# Side-chain replacements in a minibinder against a carboxypeptidase regulatory-like domain-containing protein

The target is a carboxypeptidase regulatory-like domain-containing protein from Natronococcus.

Target sequence: MRTTRSLVLEVDTDEVLLGEPVTVRVRDRLQNPIEGVTVSSRRKAVRTDETGRCQLTFHAPGLWSLTATKSSEGELTYRPATALIRAVTRPAMAQRVRRIAACSE

Starting binder sequence: SGLTYREMYAILERAIASGELADFYEALRLMKDFMEEKQKAPVDLNLPPQVREDPEAMEFFFRLLLKPAKAQYAEDEAPKAQ

The predicted pose of the binder on its target:
């Protein structure tokens, strides 16, 4: 018999500046942080610490998917989580903020 | 040239409505190509099997994709003559 625990992947913002670290958090649906979760993107994979956190840094602009996964532990399986992060330069970030604000009316 | 934002938005919505993995895969391929062309920047939508093989997980991912597509579509509603 298998039990499933859903991962919840949290990022403070979905747009980040190149070269600036982004803190990523992984929890379950009950707000408990989960250690040892692999958070991966195309070229990077990092593991969450005992507080459920890890950091990623992006060095090229683009839209990058993040996936949080963790290996099964006996009969416990983990449902993966995803997020999107856009890595941008500072001028591009300012322009994007103006466009989004114009659409919010 | 290629697809418009309106057409791409519709493709994403159809995939969500159908819930079929094949529709999600086709839409994902098109979305990657479309966004890379429009942004002139890499778009990585690579997903592990646990996500790709689960329609509920794919729907959640597509709803993340819809967010920026809707914003861009609204912006493109204004006329842009050649």
């Amino acid at each position: 018999m298998r039990t499933t625990r859903s991962l919840v992947l949290e990022v403070d913002t979905d747009e980040v500046l190149l070269g600036e670290p982004v803190t990523v958090r992984v929890r379950d649906r009950l707000q408990n942080p989960i250690e040892g979760v692999t958070v991966s993107s195309r070229r990077k994979a990092v593991r969450t610490d005992e507080t459920g956190r890890c950091q990623l840094t992006f060095h090229a602009p683009g839209l990058w998917s993040l996936t949080a996964t963790k290996s099964s532990e006996g009969e416990l399986t983990y449902r993966p989580a995803t997020a999107l992060i856009r890595a941008v330069t500072r001028p591009a970030m300012a322009q994007r903020v103006r466009r989004i604000a114009a659409c919010s009316e | 040239s290629g697809l418009t934002y309106r057409e791409m938005y519709a493709i994403l919505e159809r995939a969500i409505a159908s819930g079929e993995l094949a529709d999600f895969y086709e839409a994902l391929r098109l979305m990657k190509d479309f966004m890379e062309e429009k942004q002139k920047a890499p778009v990585d939508l690579n997903l592990p099997p646990q996500v790709r093989e689960d329609p509920e997980a794919m729907e959640f991912f597509f709803r993340l994709l819809l967010k920026p597509a809707k914003a861009q579509y609204a912006e493109d509603e204004a006329p842009k003559a050649q």

All structures and binding changes described here are computational predictions, unconfirmed by measurement.

## Step 1: Pro79 to Ala

The modeled complex suggests that replacing binder Pro79 with Ala greatly tightens binding relative to the starting design. Neither residue touches the target steadily here. Elsewhere, binder Asp54 and Glu75 gain salt bridges to target Arg79 and Arg86 respectively, binder Pro68 meets target Leu63, and binder Gln39 loses its hydrogen bond to target Arg86. Proline lacks a backbone amide hydrogen, so alanine may act indirectly by regularizing helix 4. This variant becomes the incumbent, the best design so far and the basis for the next replacement.

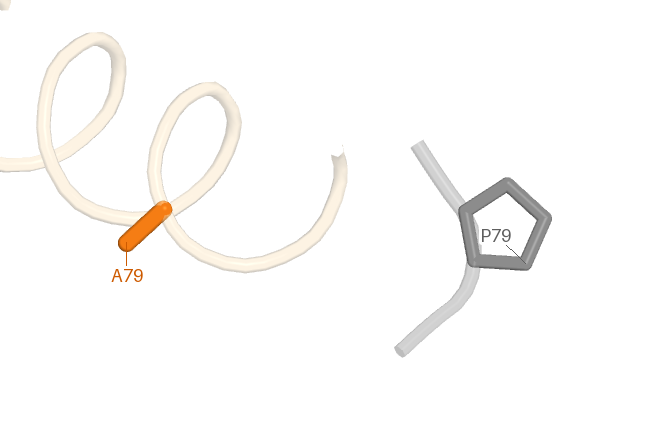
Pro79 to Ala, with the old binder laid onto the new pose, the old side chain gray and the new orange; target residues, otherwise blue, are too distant to be drawn. These views use one predicted model apiece and draw its polar contacts as dashes; the discussion ignores those that don't recur across predictions.

## Step 2: Leu47 to Val

The Leu47 to Val variant is predicted to bind far worse than the incumbent. Leu47, in the binder loop after helix 2, only grazes target Ser65, Thr67 and Thr82, yet the variant cannot be placed reliably on the target. Such light contacts do not explain the loss; leucine may instead help shape the loop.

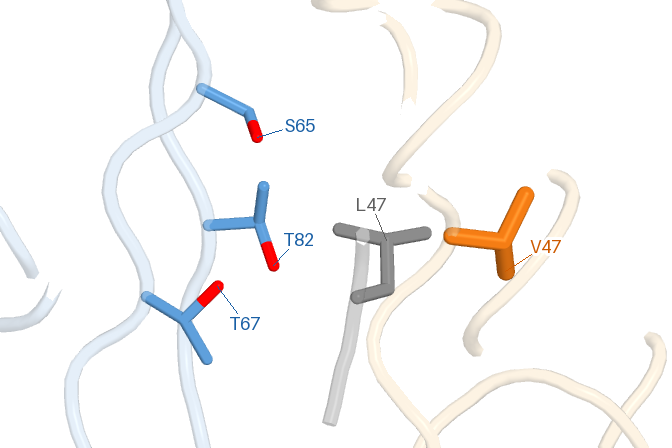
Leu47 to Val, beside target Ser65, Thr67 and Thr82.

## Step 3: Leu45 to Asp

Predicted affinity after Leu45 to Asp is sharply reduced. In the same loop, Leu45 brushes target Ser65 and Leu84, whereas the aspartate variant has no dependable binding geometry. A charge in place of a hydrophobic side chain may be costly to shield from water. Leu45 stays.

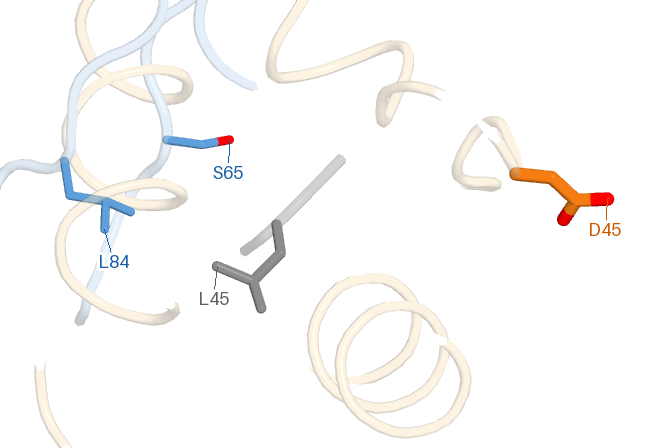
Leu45 to Asp, laid onto the incumbent's pose, with target Ser65 and Leu84.

## Step 4: Asn46 to Leu and Glu75 to Ile

If the binder acquires Asn46 to Leu and Glu75 to Ile, the complex is expected to be much less stable. Loop residue Asn46 forms a backbone hydrogen bond with target Ser65, while Glu75 in helix 4 pairs with target Arg86, Arg96 and Arg99. No convincing complex emerges for the variant. Isoleucine cannot form those salt bridges, but either replacement could be responsible, and neither is kept.

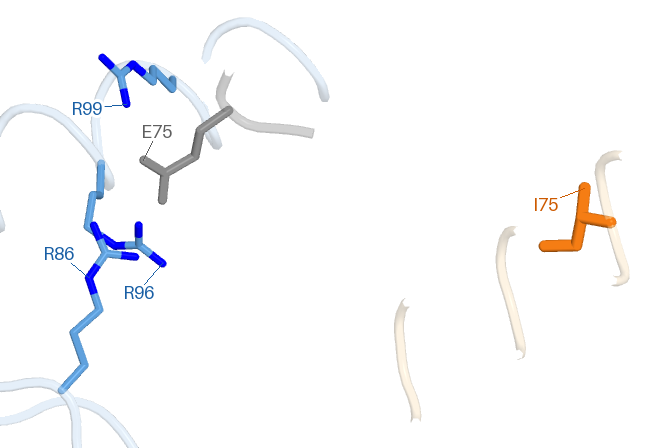
Glu75 to Ile, laid onto the incumbent's pose, with target Arg86, Arg96 and Arg99.

## Step 5: Leu47 to Pro

Modeling suggests that Leu47 to Pro greatly loosens binding relative to the incumbent. Leucine's glancing contacts with target Ser65, Thr67 and Thr82 give way to an uncertain placement. Proline and valine are both shorter and more conformationally restricted than leucine, so the loop may need its reach or its backbone freedom.

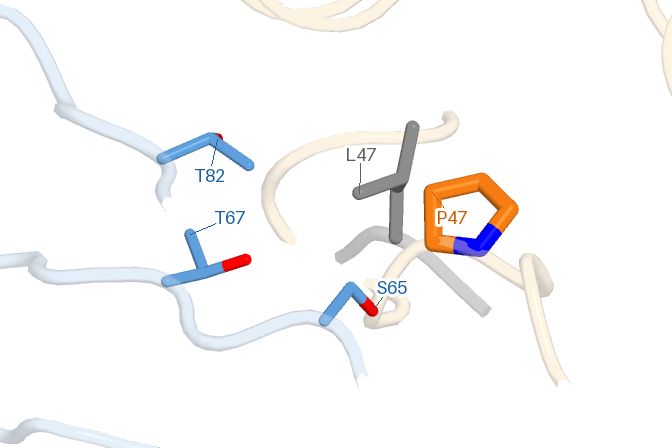
Leu47 to Pro, beside target Ser65, Thr67 and Thr82.

## Step 6: Gln72 to Arg

The Gln72 to Arg variant is predicted to bind worse. Gln72 in helix 4 lightly touches target Arg86, whereas arginine brings a positive charge close to target Arg99, making repulsion a plausible cause. Binder Met35 and Gln39 gain contacts with target Leu63 and Arg86 respectively, while binder Pro68 and Glu75 lose theirs with the same partners. The incumbent stands.

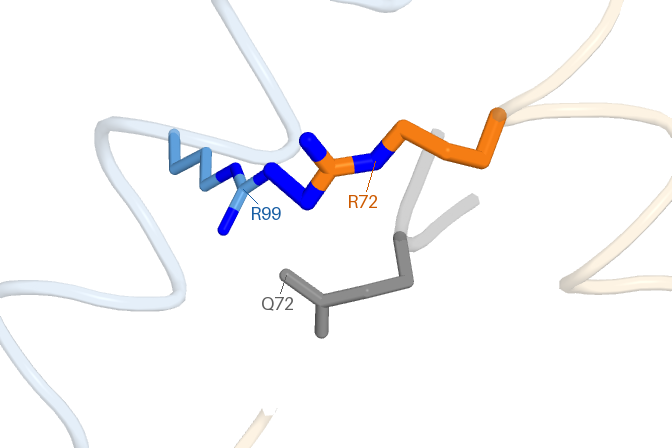
Gln72 to Arg, with the old binder laid onto the new pose, near target Arg99.

## Step 7: Asp44 to Met and Leu64 to Tyr

Computed affinity after Asp44 to Met and Leu64 to Tyr is greatly reduced. Loop residue Asp44 makes backbone hydrogen bonds with target Leu63 and Ser65 and rests against target Trp64; Leu64 in helix 4 lies on target Thr82 and Ala83. The variant's position is unresolved. Methionine might disturb the loop, or tyrosine might crowd the target strand, but the effects cannot be separated.

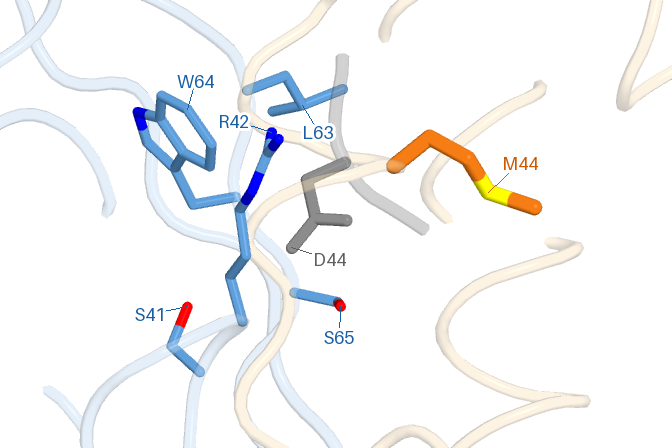
Asp44 to Met, laid onto the incumbent's pose, with target Ser41, Arg42, Leu63, Trp64 and Ser65.

## Step 8: Phe61 to Arg

With Phe61 to Arg, the complex is expected to be far less stable. Phe61 extends from helix 4 onto target Ser65, Thr82 and Leu84, and the arginine variant finds no reliable fit. This uncharged patch probably suits a flat, nonpolar ring better than a flexible cation.

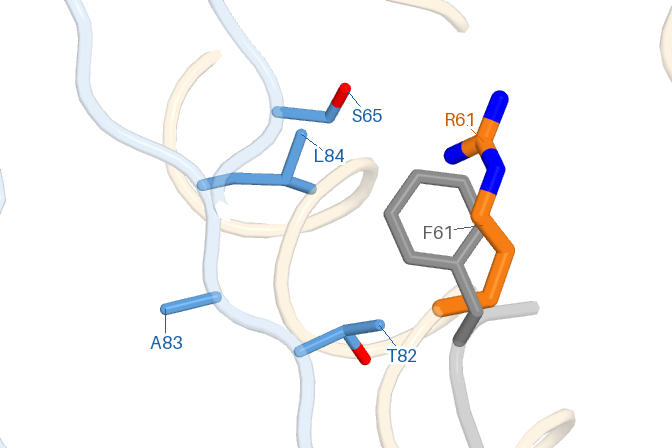
Phe61 to Arg, laid onto the incumbent's pose, with target Ser65, Thr82, Ala83 and Leu84.

## Step 9: Asn46 to Ile and Leu65 to Gly

The model suggests that Asn46 to Ile with Leu65 to Gly loosens binding severely. In the incumbent, Asn46 hydrogen-bonds to target Ser65 and Leu65 covers target Leu84; the variant yields no trustworthy arrangement. Glycine removes a hydrophobic side chain and may weaken helix 4, although isoleucine in the loop could also contribute.

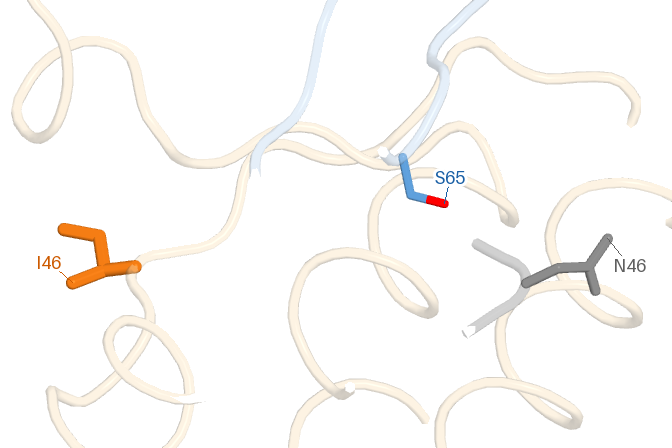
Asn46 to Ile, laid onto the incumbent's pose, with target Ser65.

## Step 10: Phe61 to Leu

The Phe61 to Leu variant is predicted to bind much worse. The ring's contacts with target Ser65, Thr82 and Leu84 give way to a poorly defined complex. Since leucine is also nonpolar, hydrophobicity alone seems insufficient, and the ring's size and shape probably matter.

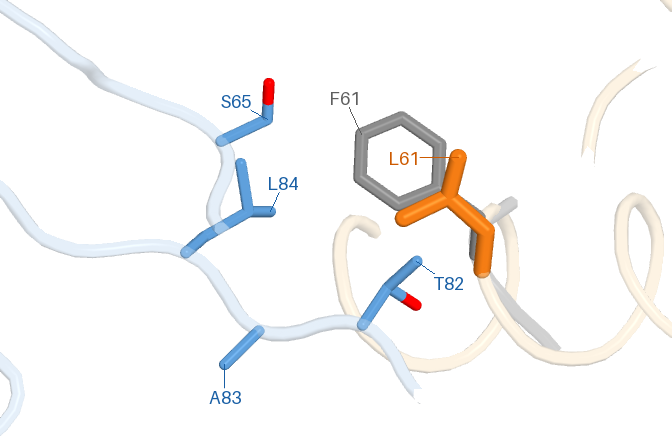
Phe61 to Leu, laid onto the incumbent's pose, with target Ser65, Thr82, Ala83 and Leu84.

## Step 11: Pro42 to Glu and Phe61 to Tyr

Predicted affinity after Pro42 to Glu and Phe61 to Tyr is reduced. In the binder loop, Glu42 keeps proline's contacts with target Leu63 and Trp64 and adds a salt bridge to target Arg42. Tyr61 preserves the ring's packing and hydrogen-bonds to target Ser65.

However, binder Asn46 loses its own bond to that serine, binder Pro68 leaves target Leu63, and target Arg86 exchanges binder Glu75 for Gln39. The tyrosine hydroxyl may compete with the loop for the serine, though this pair does not isolate it. Neither replacement is kept.

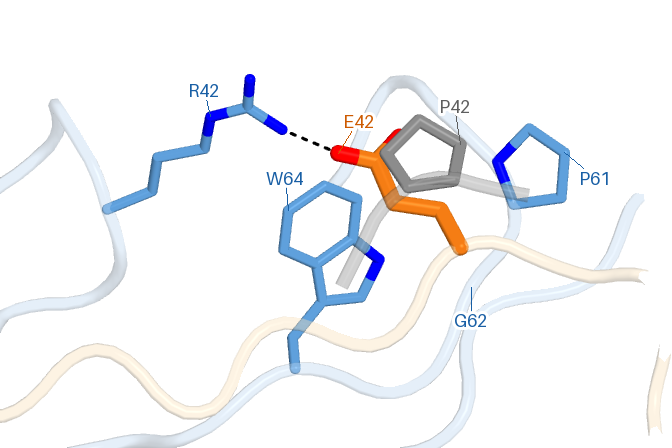
Pro42 to Glu, with target Arg42, Pro61, Gly62 and Trp64.

## Step 12: Phe60 to Gly and Phe61 to Ser

If the binder takes on Phe60 to Gly and Phe61 to Ser, the complex is expected to be much less stable. Phe60 only skims target Thr82, while Phe61 covers target Ser65, Thr82 and Leu84. Without these rings, the binder has no well-defined placement. The result agrees with the other Phe61 variants, although glycine may also destabilize helix 4.

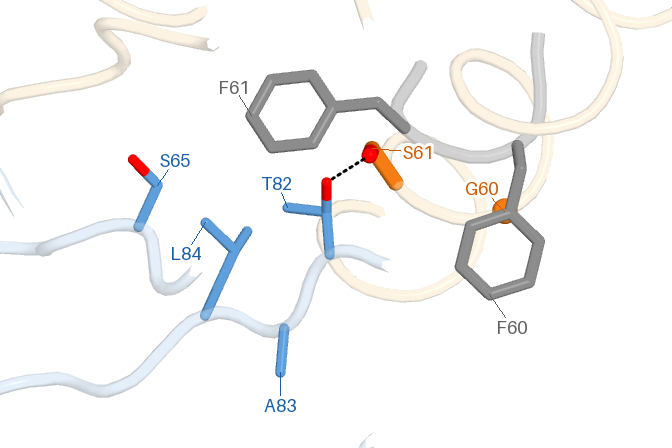
Phe60 to Gly and Phe61 to Ser, with target Ser65, Thr82, Ala83 and Leu84.

## Step 13: Pro68 to Phe

The modeled complex suggests that Pro68 to Phe greatly tightens binding. Proline touches target Leu63, whereas phenylalanine also reaches target Asp14 and Leu84. Binder Leu64 meanwhile shifts from target Thr82 to Leu84. The ring probably buries more hydrophobic surface across neighboring strands, and removing a proline may also steady helix 4. Phe68 joins Ala79 in the new incumbent.

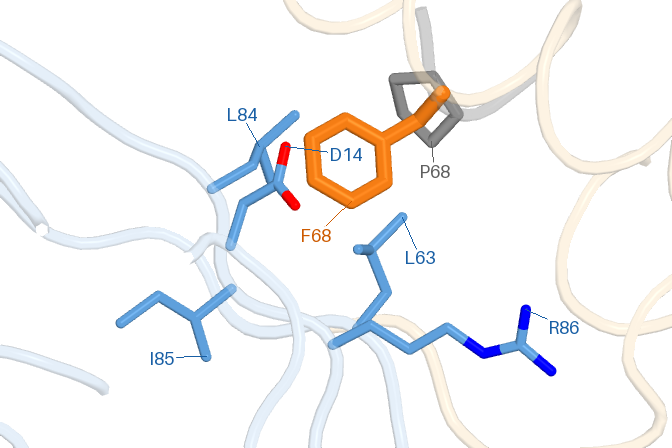
Pro68 to Phe, with target Asp14, Leu63, Leu84, Ile85 and Arg86.

## Step 14: Gln39 to Ile and Ala57 to Leu

The variant with Gln39 to Ile and Ala57 to Leu is predicted to bind better. In helix 2, Gln39 only grazes target Gly62, Leu63 and Arg86, whereas isoleucine settles against Gly62 and Arg86. In helix 4, Ala57 has no steady contact, whereas leucine reaches target Arg79 and Pro80.

Binder Ala41 and Glu56 also gain packing against target Pro61 and Arg79 respectively, while binder Glu75 loses its salt bridge to target Arg86. Both new side chains may exploit the nonpolar stems of arginines, but neither can be credited alone. Both pass into the incumbent.

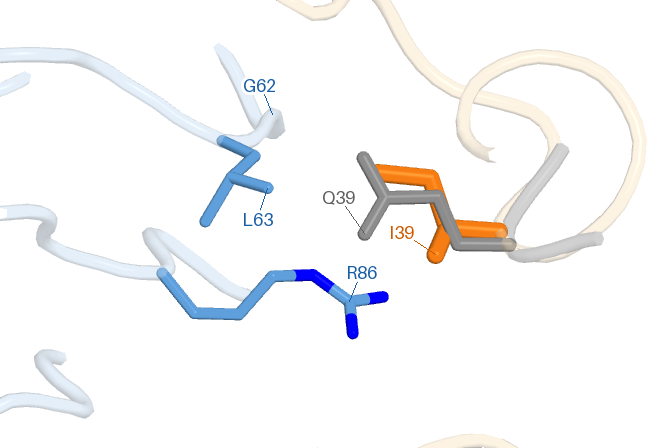
Gln39 to Ile, with target Gly62, Leu63 and Arg86.

## Step 15: Pro42 to Glu and Gln72 to Glu

Computed affinity after Pro42 to Glu and Gln72 to Glu is essentially unchanged. Binder Glu42 again pairs with target Arg42 while retaining proline's contacts. Binder Glu72 trades a hydrogen bond to target Arg86 for salt bridges to target Arg86 and Arg96, but approaches the like charge of target Glu15. Packing of binder Glu56 against target Arg79, and of binder Ala79 against target Arg99, is lost. Gains and costs appear to cancel, and the incumbent stays.

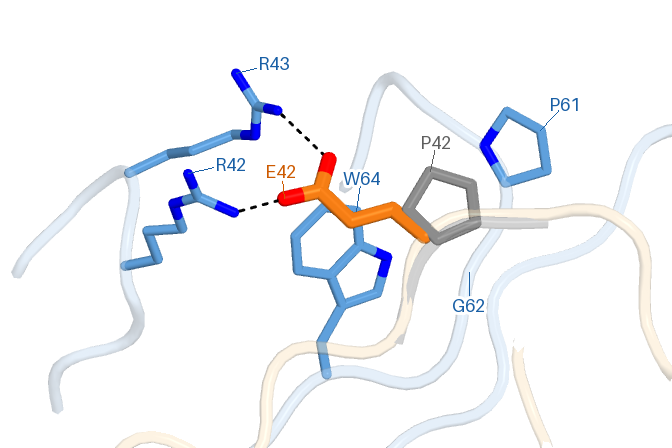
Pro42 to Glu, with target Arg42, Arg43, Pro61, Gly62 and Trp64.

## Step 16: Gln72 to Glu

With Gln72 to Glu alone, the complex is expected to be less stable. Glutamate again replaces the hydrogen bond with salt bridges to target Arg86 and Arg96, close to target Glu15. Repulsion and the cost of stripping water from a charge may outweigh those bridges. By comparison, Glu42 seems to offset this penalty in step 15. Gln72 is retained.

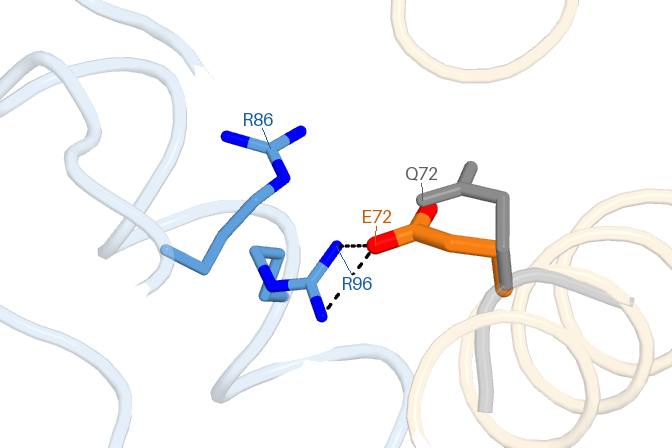
Gln72 to Glu, with target Arg86 and Arg96.

## Step 17: Glu56 to Asp

The modeled complex suggests that Glu56 to Asp leaves binding about the same. Glu56 in helix 4 both lies against target Arg79 and forms a salt bridge with it; the shorter aspartate keeps only the bridge. Side-chain length appears to matter little while the charge is preserved, and the incumbent is unchanged.

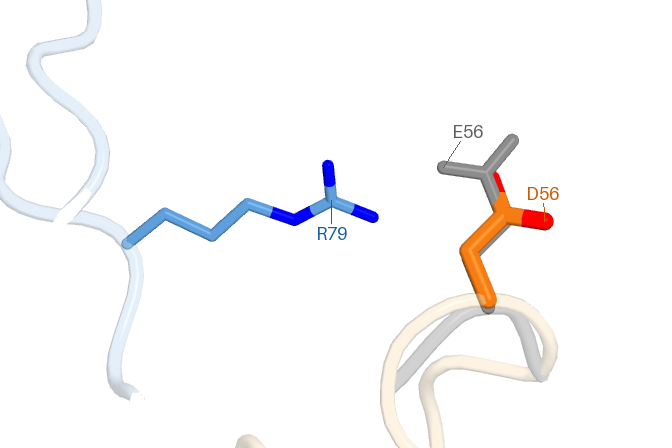
Glu56 to Asp, with target Arg79.

## The final design and the target's preferences

The best design overall is that of step 14, carrying Gln39 to Ile, Ala57 to Leu, Pro68 to Phe and Pro79 to Ala. It is predicted to bind far better than the start, with a confidently modeled interface.

Final binder sequence: SGLTYREMYAILERAIASGELADFYEALRLMKDFMEEKIKAPVDLNLPPQVREDPELMEFFFRLLLKFAKAQYAEDEAAKAQ

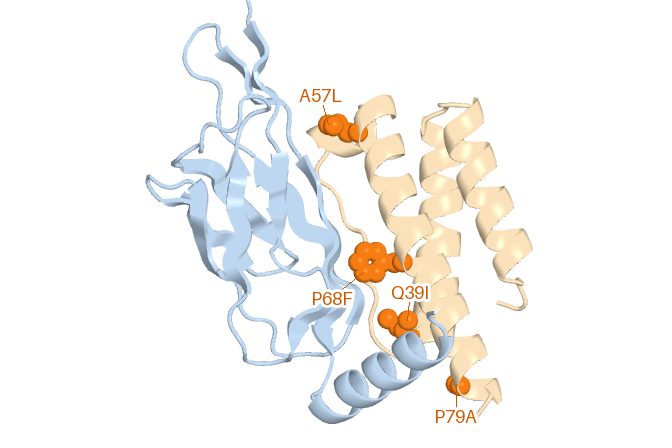
The whole final complex, with the target pale blue, the binder pale orange and side chains that differ from the start as orange spheres.

The predictions favor a hydrophobic face on binder helix 4, laid across the target strands around Leu63, Thr82 and Leu84. This face has phenylalanine at binder positions 61 and 68, with leucines at 64 and 65. Binder Ile39 and Leu57, favored as a pair, extend the packing. Alongside, binder loop residues 42, 44 and 46 supply backbone hydrogen bonding to the target strand bearing Leu63 and Ser65, and leucine is preferred at binder positions 45 and 47 despite little direct contact.

Around this core, the favored design sets acidic residues at binder positions 54 and 56 against target Arg79, binder Glu75 against target Arg99, and binder Lys67 against target Asp14. Neutral glutamine suits binder position 72 better than either charge tested. The predictions argue against proline at binder positions 68 and 79, against shortening or charging the loop leucines, and against removing the Phe61 ring. They also caution against assuming that an added salt bridge helps when a like charge lies nearby.